Designing a nanobody against the SMAP1 Arf-GAP domain

An isoleucine, the very last residue of the target chain shown here, marks a patch of loops and helices on the Arf-GAP domain of human stromal membrane-associated protein 1 (SMAP1). Every structure and effect on binding below is a computed guess, presumably sensible, and none has been measured.

Target sequence: QLILSKLLREEDNKYCADCEAKGPRWASWNIGVFICIRCAGIHRNLGVHISRVKSVNLDQWTAEQIQCMQDMGNTKARLLYEANLPENFRRPQTDQAVEFFIRDKYEKKKYYDKNAIAI

Starting nanobody: EVQLVESGGGLVQPGGSLRLSCAASGFLLNGGILIGWVRRAPGKGEELVARIAPALGLTYYADSVKGRFTISADISKNTAYLQMNSLRVEDTAVYYCARKYVGGGGGPVSTIWGQGTLVTVSS

Backbone model:
Amino acid sequence: QLILSKLLREEDNKYCADCEAKGPRWASWNIGVFICIRCAGIHRNLGVHISRVKSVNLDQWTAEQIQCMQDMGNTKARLLYEANLPENFRRPQTDQAVEFFIRDKYEKKKYYDKNAIAI
Amino acid sequence: EVQLVESGGGLVQPGGSLRLSCAASGFLLNGGILIGWVRRAPGKGEELVARIAPALGLTYYADSVKGRFTISADISKNTAYLQMNSLRVEDTAVYYCARKYVGGGGGPVSTIWGQGTLVTVSS
Repeated sequence: QLILSKLLREEDNKYCADCEAKGPRWASWNIGVFICIRCAGIHRNLGVHISRVKSVNLDQWTAEQIQCMQDMGNTKARLLYEANLPENFRRPQTDQAVEFFIRDKYEKKKYYDKNAIAI
Repeated sequence: EVQLVESGGGLVQPGGSLRLSCAASGFLLNGGILIGWVRRAPGKGEELVARIAPALGLTYYADSVKGRFTISADISKNTAYLQMNSLRVEDTAVYYCARKYVGGGGGPVSTIWGQGTLVTVSS
């Protein structure tokens, strides 16, 4: 849809929220992040109460789901879910390390900023 | 070069006010950054006093300063501010401006520190 295409032109949305791979075309619409196909697969394994995955181009989107993406996006999600990453943290790039990071980030909320107020 | 320059510290009586400034250069107060103040008092460890995500307007305050301190950012001046009101003797510390970069552009998570500005609250 046109709105999703516009959102993907924002700088932080041009890279997967979790591994920074260029050109994400998948999303977790309840979390509000754009992600690559690999990370999307990992998100599906978290369960729908944690992450609800859709393809930007291949799935049908409701207005509610699009609004979730407009309200969050990769910049806000990073500031919320990654606020407490340790000094010198580098994003993992192997499949196993990315899976651990995604589970730590969204399932365990290990790095979550508990004091953040959603905008 | 990436720098943070603090100003506005000094000697003030209890109940007084000071406004700290943190001027940023070499990066914009935008994107995936958090900026704020950490203070260090003699005999105590570091305490995160206040923090703002300028891109989102999200703020954090330590319980010890809530209601007395206000953090803000002026993106057009590339400067963060800490308004400190109703100062107490226990607020005496060196205040360091700090910027945390949380990724989103190819770099590791990193923190840049200013040199610190002394705030002394004393009769």

Numbering runs sequentially along each chain, with no antibody scheme. Each round mutates the parent, the best nanobody so far. The first parent is the starting design, which the model cannot place reliably on the target.

Round 1. Gly31→Thr in CDR1 and Leu58→Ile in CDR2 together rank as poorly as the parent. Both introduce β-branched side chains, which restrict the backbone, but the nanobody's placement stays uncertain.

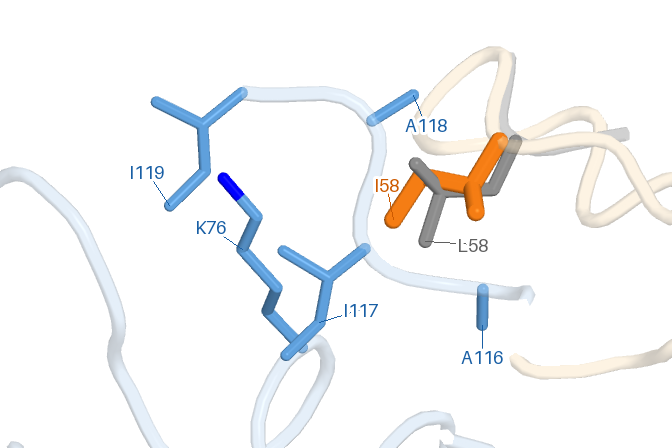
Leu58→Ile, with the old side chain gray, the new one orange, and target residues, including Lys76 and Ile117, blue. Here and below, any dashes link polar atoms that lie close in one sampled model; the text goes by what most predictions agree on, which may be fewer bonds.

Round 2. Arg51→Lys in CDR2 is predicted to make no difference. It keeps the positive charge while trading a guanidinium group for an amine, and no trustworthy interface appears.

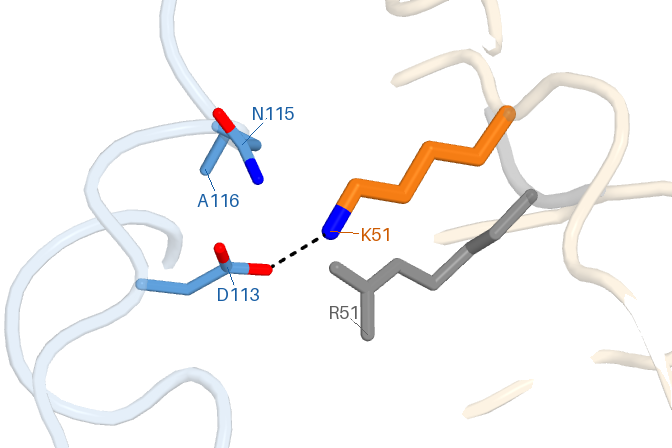
Arg51→Lys with target Asp113, Asn115 and Ala116.

Round 3. Gly106→Lys and Thr111→Glu leave the nanobody no more likely to bind, by the model. CDR3 gains opposite charges, neither with an identifiable partner.

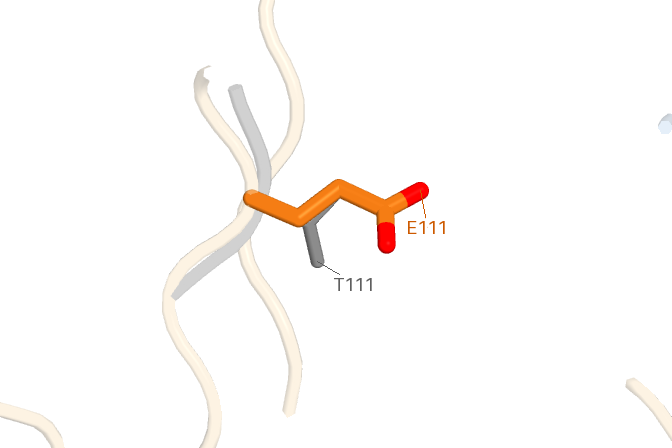
Thr111→Glu, with the old binder overlaid on the new pose and no target residue near enough to draw.

Round 4. Leu58→Tyr, Gly104→Asn and Thr111→Lys perform as poorly as the parent in silico. An aromatic ring in CDR2 and new hydrogen-bonding groups in CDR3 leave the docking unresolved.

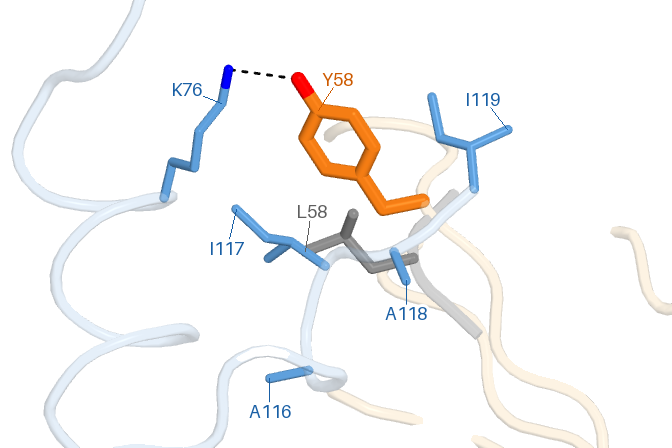
Leu58→Tyr with target Lys76 and Ala116 through Ile119.

Round 5. Leu58→Val with Lys100→Arg ranks about level with the parent. These conservative swaps shorten a CDR2 side chain and enlarge a cationic group in CDR3, but there are no dependable contacts to compare.

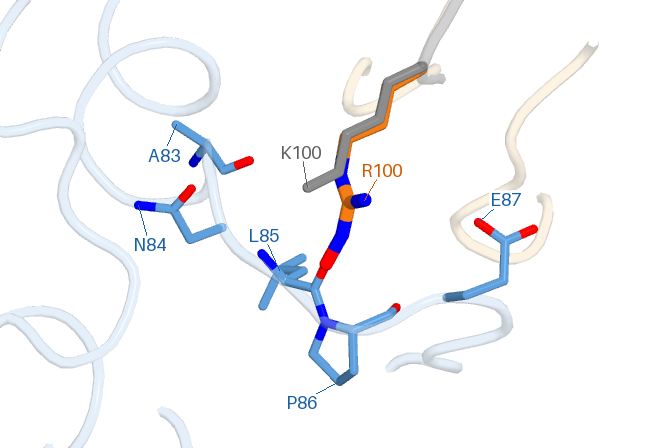
Lys100→Arg with target Ala83 through Glu87.

Round 6. Pairing Leu58→Val with Gly103→Tyr is predicted to be neutral. Tyrosine gives CDR3 much more surface to bury, yet the model settles on no binding mode.

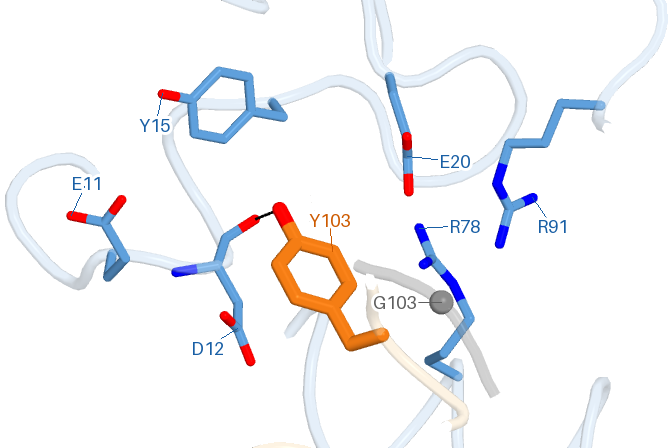
Gly103→Tyr with target residues including Asp12, Tyr15 and Arg78.

Round 7. Ser110→Pro in CDR3 ranks no better than the parent. Proline limits a loop's conformations, but here the placement remains doubtful.

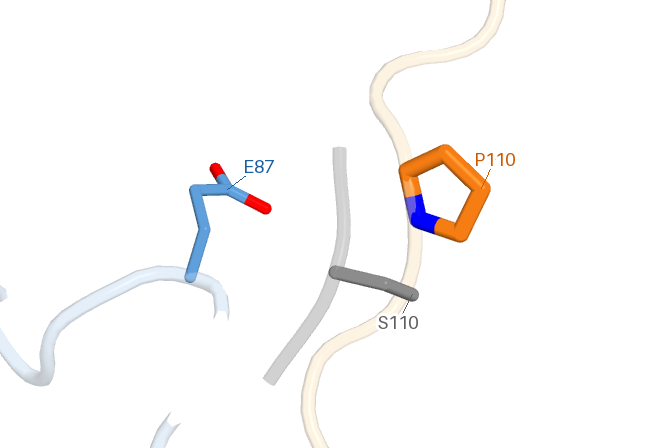
Ser110→Pro with target Glu87.

Round 8. Leu58→Val and Val109→Tyr leave predicted binding just as poor. A larger, aromatic side chain late in CDR3 brings no well-defined interface.

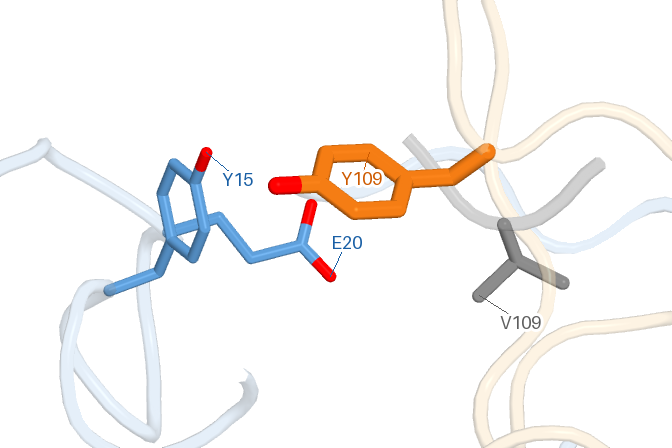
Val109→Tyr with target Tyr15 and Glu20, the old binder overlaid on the new pose.

Round 9. Leu58→Val, Lys100→Arg and Tyr101→Ser are predicted neither to improve nor to impair binding. This repeats round 5 with a CDR3 ring also removed, and the orientation is still unclear.

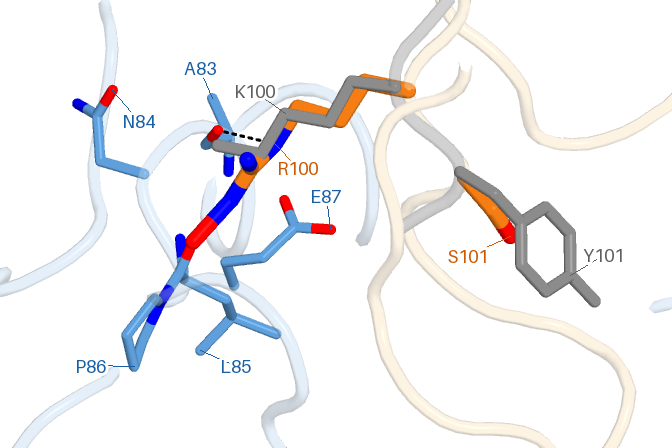
Lys100→Arg and Tyr101→Ser with target Ala83 through Glu87.

Round 10. Gly105→Arg in CDR3 matches the parent's weak showing in silico. Arginine can pair with carboxylates, but no such pairing can be assigned here.

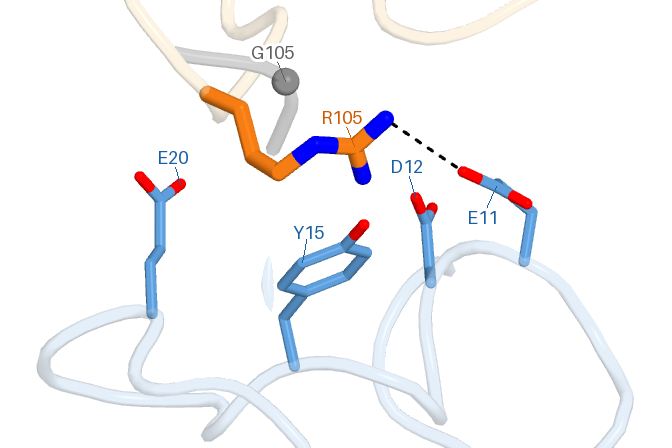
Gly105→Arg with target Glu11, Asp12, Tyr15 and Glu20.

Round 11. Gly31→Ile and Leu56→Asp rank as low as the parent. Making CDR1 greasier and CDR2 more acidic yields no credible complex, so the starting design remains the parent.

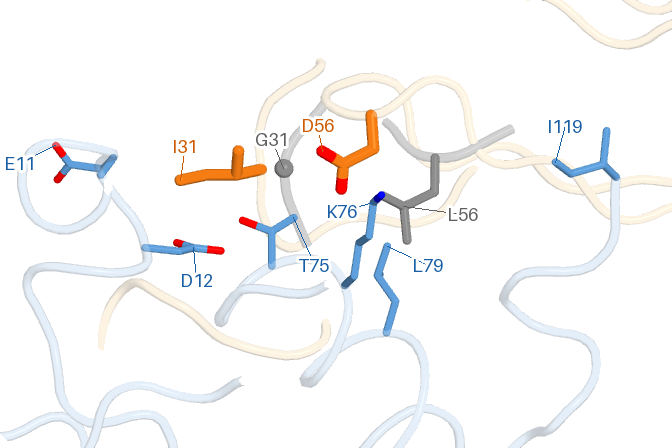
Leu56→Asp and Gly31→Ile with target residues including Asp12, Lys76 and Leu79.

Round 12. Ser110→Arg is predicted to improve binding. Where serine had no assignable contacts, arginine hydrogen-bonds to target Asn88, although it also lies near the like charge of target Arg90. Its reach and hydrogen-bond donors, which the proline of round 7 lacks, may help settle CDR3. This design becomes the parent.

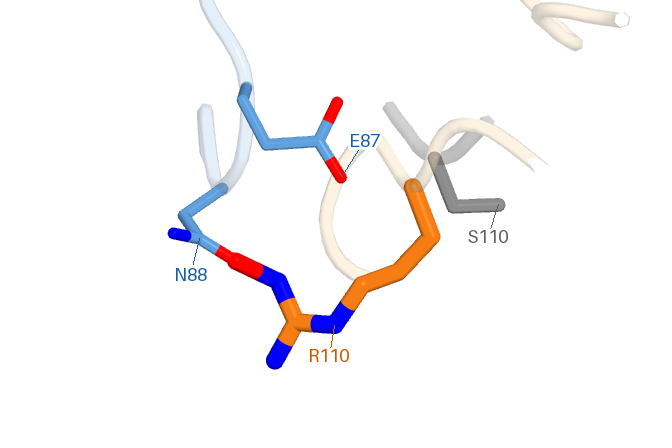
Ser110→Arg with target Glu87 and Asn88.

Round 13. Ala53→Lys, Gly104→Lys and Gly106→Arg make the nanobody far less likely to bind, by the model. In the parent, Ala53 of CDR2 rests against target Leu79. In CDR3, Gly104 grazes target Asp12, Glu20 and Arg78, and the Gly106 backbone hydrogen-bonds to target Glu20. The mutant loses its defined placement. Long, charged side chains may crowd these spots despite the acids nearby, but no single mutation can be blamed, and none is kept.

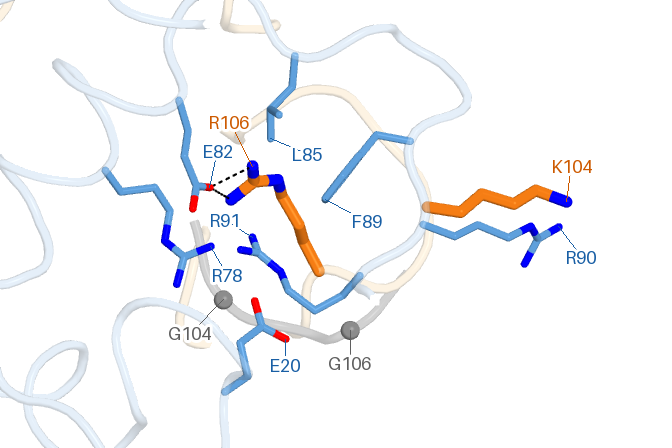
Gly106→Arg and Gly104→Lys with target residues including Glu20, Arg78 and Glu82.

Round 14. Arg51→Gln with Val109→Leu ranks far worse. The parent's Arg51 forms a salt bridge with target Asp113 and a hydrogen bond to target Asn84. Its Val109 sits against target Leu85 and Phe89 and pairs backbone to backbone with target Asn88 and Phe89. The mutant cannot be docked reliably. Glutamine's lack of charge is a plausible cause, though leucine may also fit badly. The parent stays.

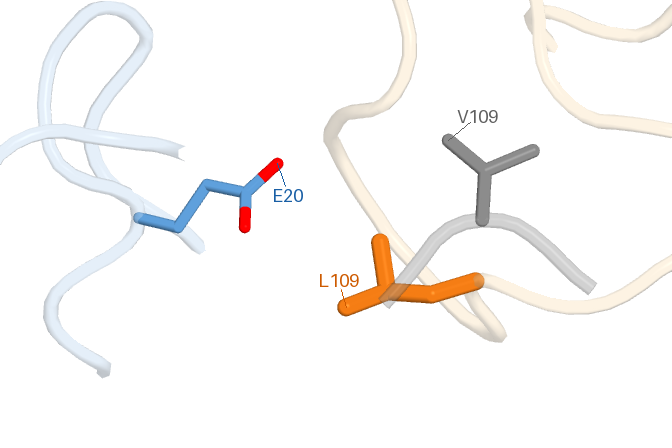
Val109→Leu with target Glu20, the old binder overlaid on the new pose.

Round 15. Arg51→Leu and Arg110→His underperform in silico. Leucine cannot reproduce Arg51's polar links to target Asp113 and Asn84, and histidine may fall short of target Asn88. Either loss could explain why the pose becomes uncertain, and both mutations are dropped.

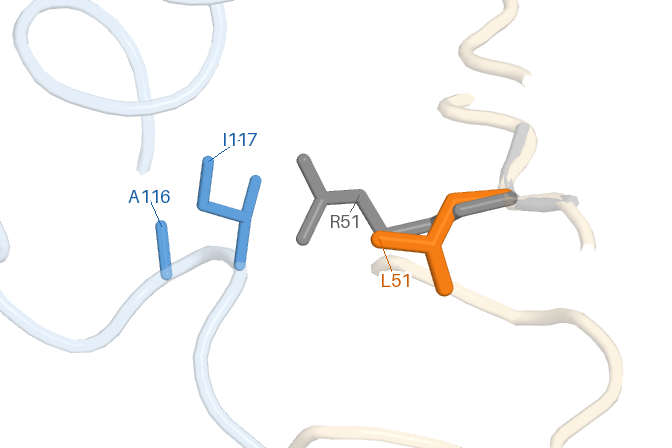
Arg51→Leu with target Ala116 and Ile117, the old binder overlaid on the new pose.

Round 16. Pro108→Phe in CDR3 is predicted to be harmful. Proline nestles against target Asn88 and Arg90, whereas the phenylalanine variant has no convincing placement. The position probably benefits from proline's compactness or rigidity, and the parent keeps it.

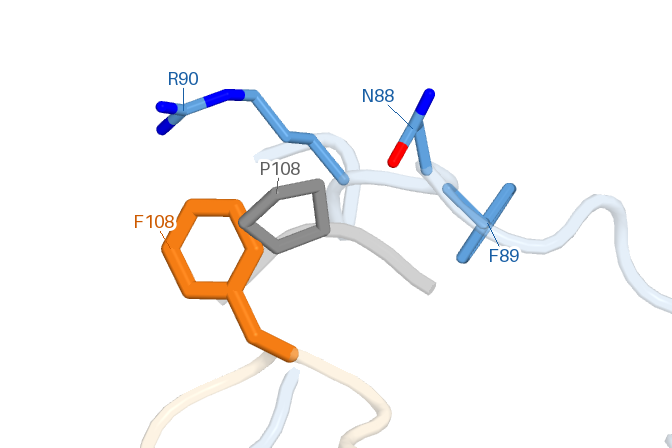
Pro108→Phe with target Asn88, Phe89 and Arg90.

Round 17. Leu34→Arg in CDR1 and Gly105→Pro in CDR3 outperform the parent by a wide margin in silico. Leucine lay against target Leu79 and Ala83. Arginine instead forms a salt bridge with target Asp113 and hydrogen-bonds to the target backbone at Ala83 and Ile119, groups well suited to a long, positive donor. Glycine only brushed target Glu20, while proline's ring presses against target Asp12 and Tyr15. The pose shifts, bringing framework Val38 onto target Ile119 and framework Leu48 onto target Ala118 and Ile119. The binder gives up hydrogen bonds from Arg51, Gly106 and Val109 to target Asn84, Glu20 and Phe89, respectively. The new contacts apparently outweigh those losses, though the credit cannot be divided. Both mutations enter the parent.

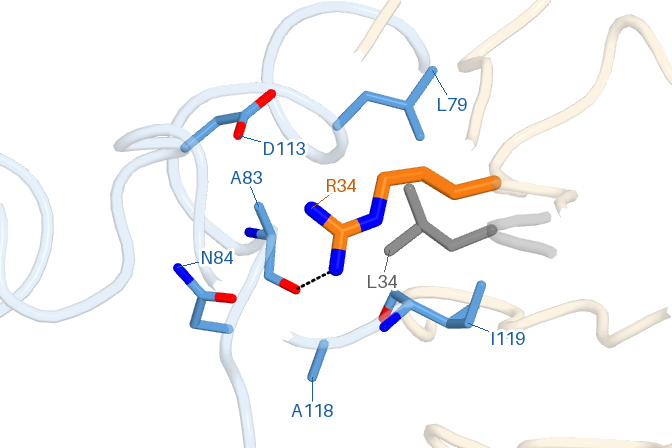
Leu34→Arg with target residues including Ala83, Asp113 and Ile119.

Round 18. Lys100→Arg, Gly107→Leu and Arg110→Ser, all in CDR3, are together predicted to be helpful. Like the lysine before it, Arg100 hydrogen-bonds to the target backbone at Ala83 and Leu85 and leans on target Ile119. Position 107 has no persistent target contact before or after, and either residue at 110 merely skims target Glu87. Elsewhere, binder Gly106 regains its backbone bond to target Glu20, while binder Arg34 loses its bond to target Ala83, and binder Val38 and Val109 lose their packing against target Ile119 and Pro86, respectively. These contacts do not clearly explain the gain. All three mutations are carried forward.

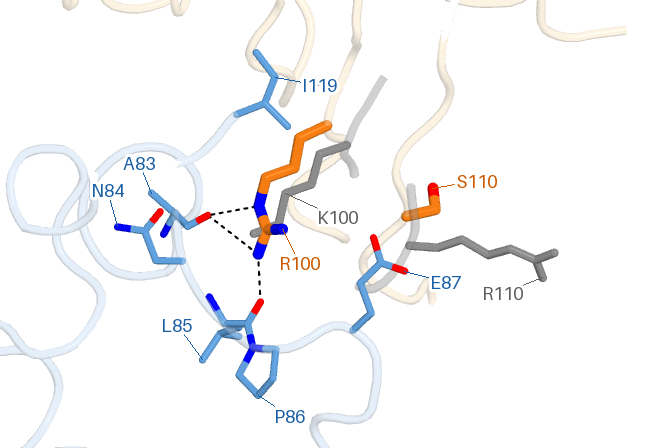
Lys100→Arg and Arg110→Ser with target Ala83 through Glu87 and Ile119.

The round 18 design is the best overall, ranking far better than the start and having a confidently predicted interface. It carries Leu34→Arg, Lys100→Arg, Gly105→Pro and Gly107→Leu, with position 110 back to serine.

Final nanobody: EVQLVESGGGLVQPGGSLRLSCAASGFLLNGGIRIGWVRRAPGKGEELVARIAPALGLTYYADSVKGRFTISADISKNTAYLQMNSLRVEDTAVYYCARRYVGGPGLPVSTIWGQGTLVTVSS

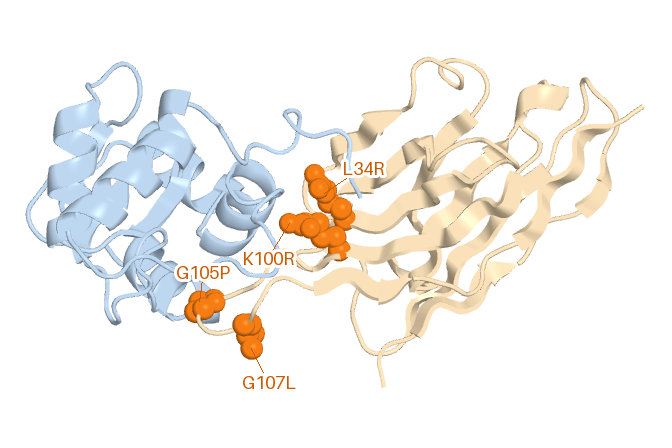
The final complex, with the target pale blue, the binder pale orange, and side chains that differ from the start as orange spheres.

For this target, the predictions favor long, positive hydrogen-bond donors facing Asp113 and the exposed backbone of its loops. Binder Arg34 and Arg51 both form salt bridges with that aspartate. Arg34 also bonds to target Asn84 and the Ile119 backbone, and Arg51 to the target backbone at Asp113, Ala116 and Ala118. Binder Arg100 engages the target backbone at Ala83 and Leu85, as lysine also can.

Around these polar links, the modelled interface favors hydrophobic packing. Binder Leu48, Tyr60 and Ala98 cover the target's tail from Ile117 to Ile119, while binder Ala53, Leu56 and Val102 meet the helix around target Leu79. In CDR3, a compact Pro105 suits target Asp12 and Tyr15, Gly106 offers its backbone to target Glu20, and Val109 and the polar Thr111 meet target Glu87.

The predictions argue against replacing binder Pro108 with a bulky aromatic. They also disfavor removing Arg51 or loading binder positions 53, 104 and 106 with long cationic side chains, although those setbacks come from combined mutations. Positive charge appears to pay where it has both room and a specific partner.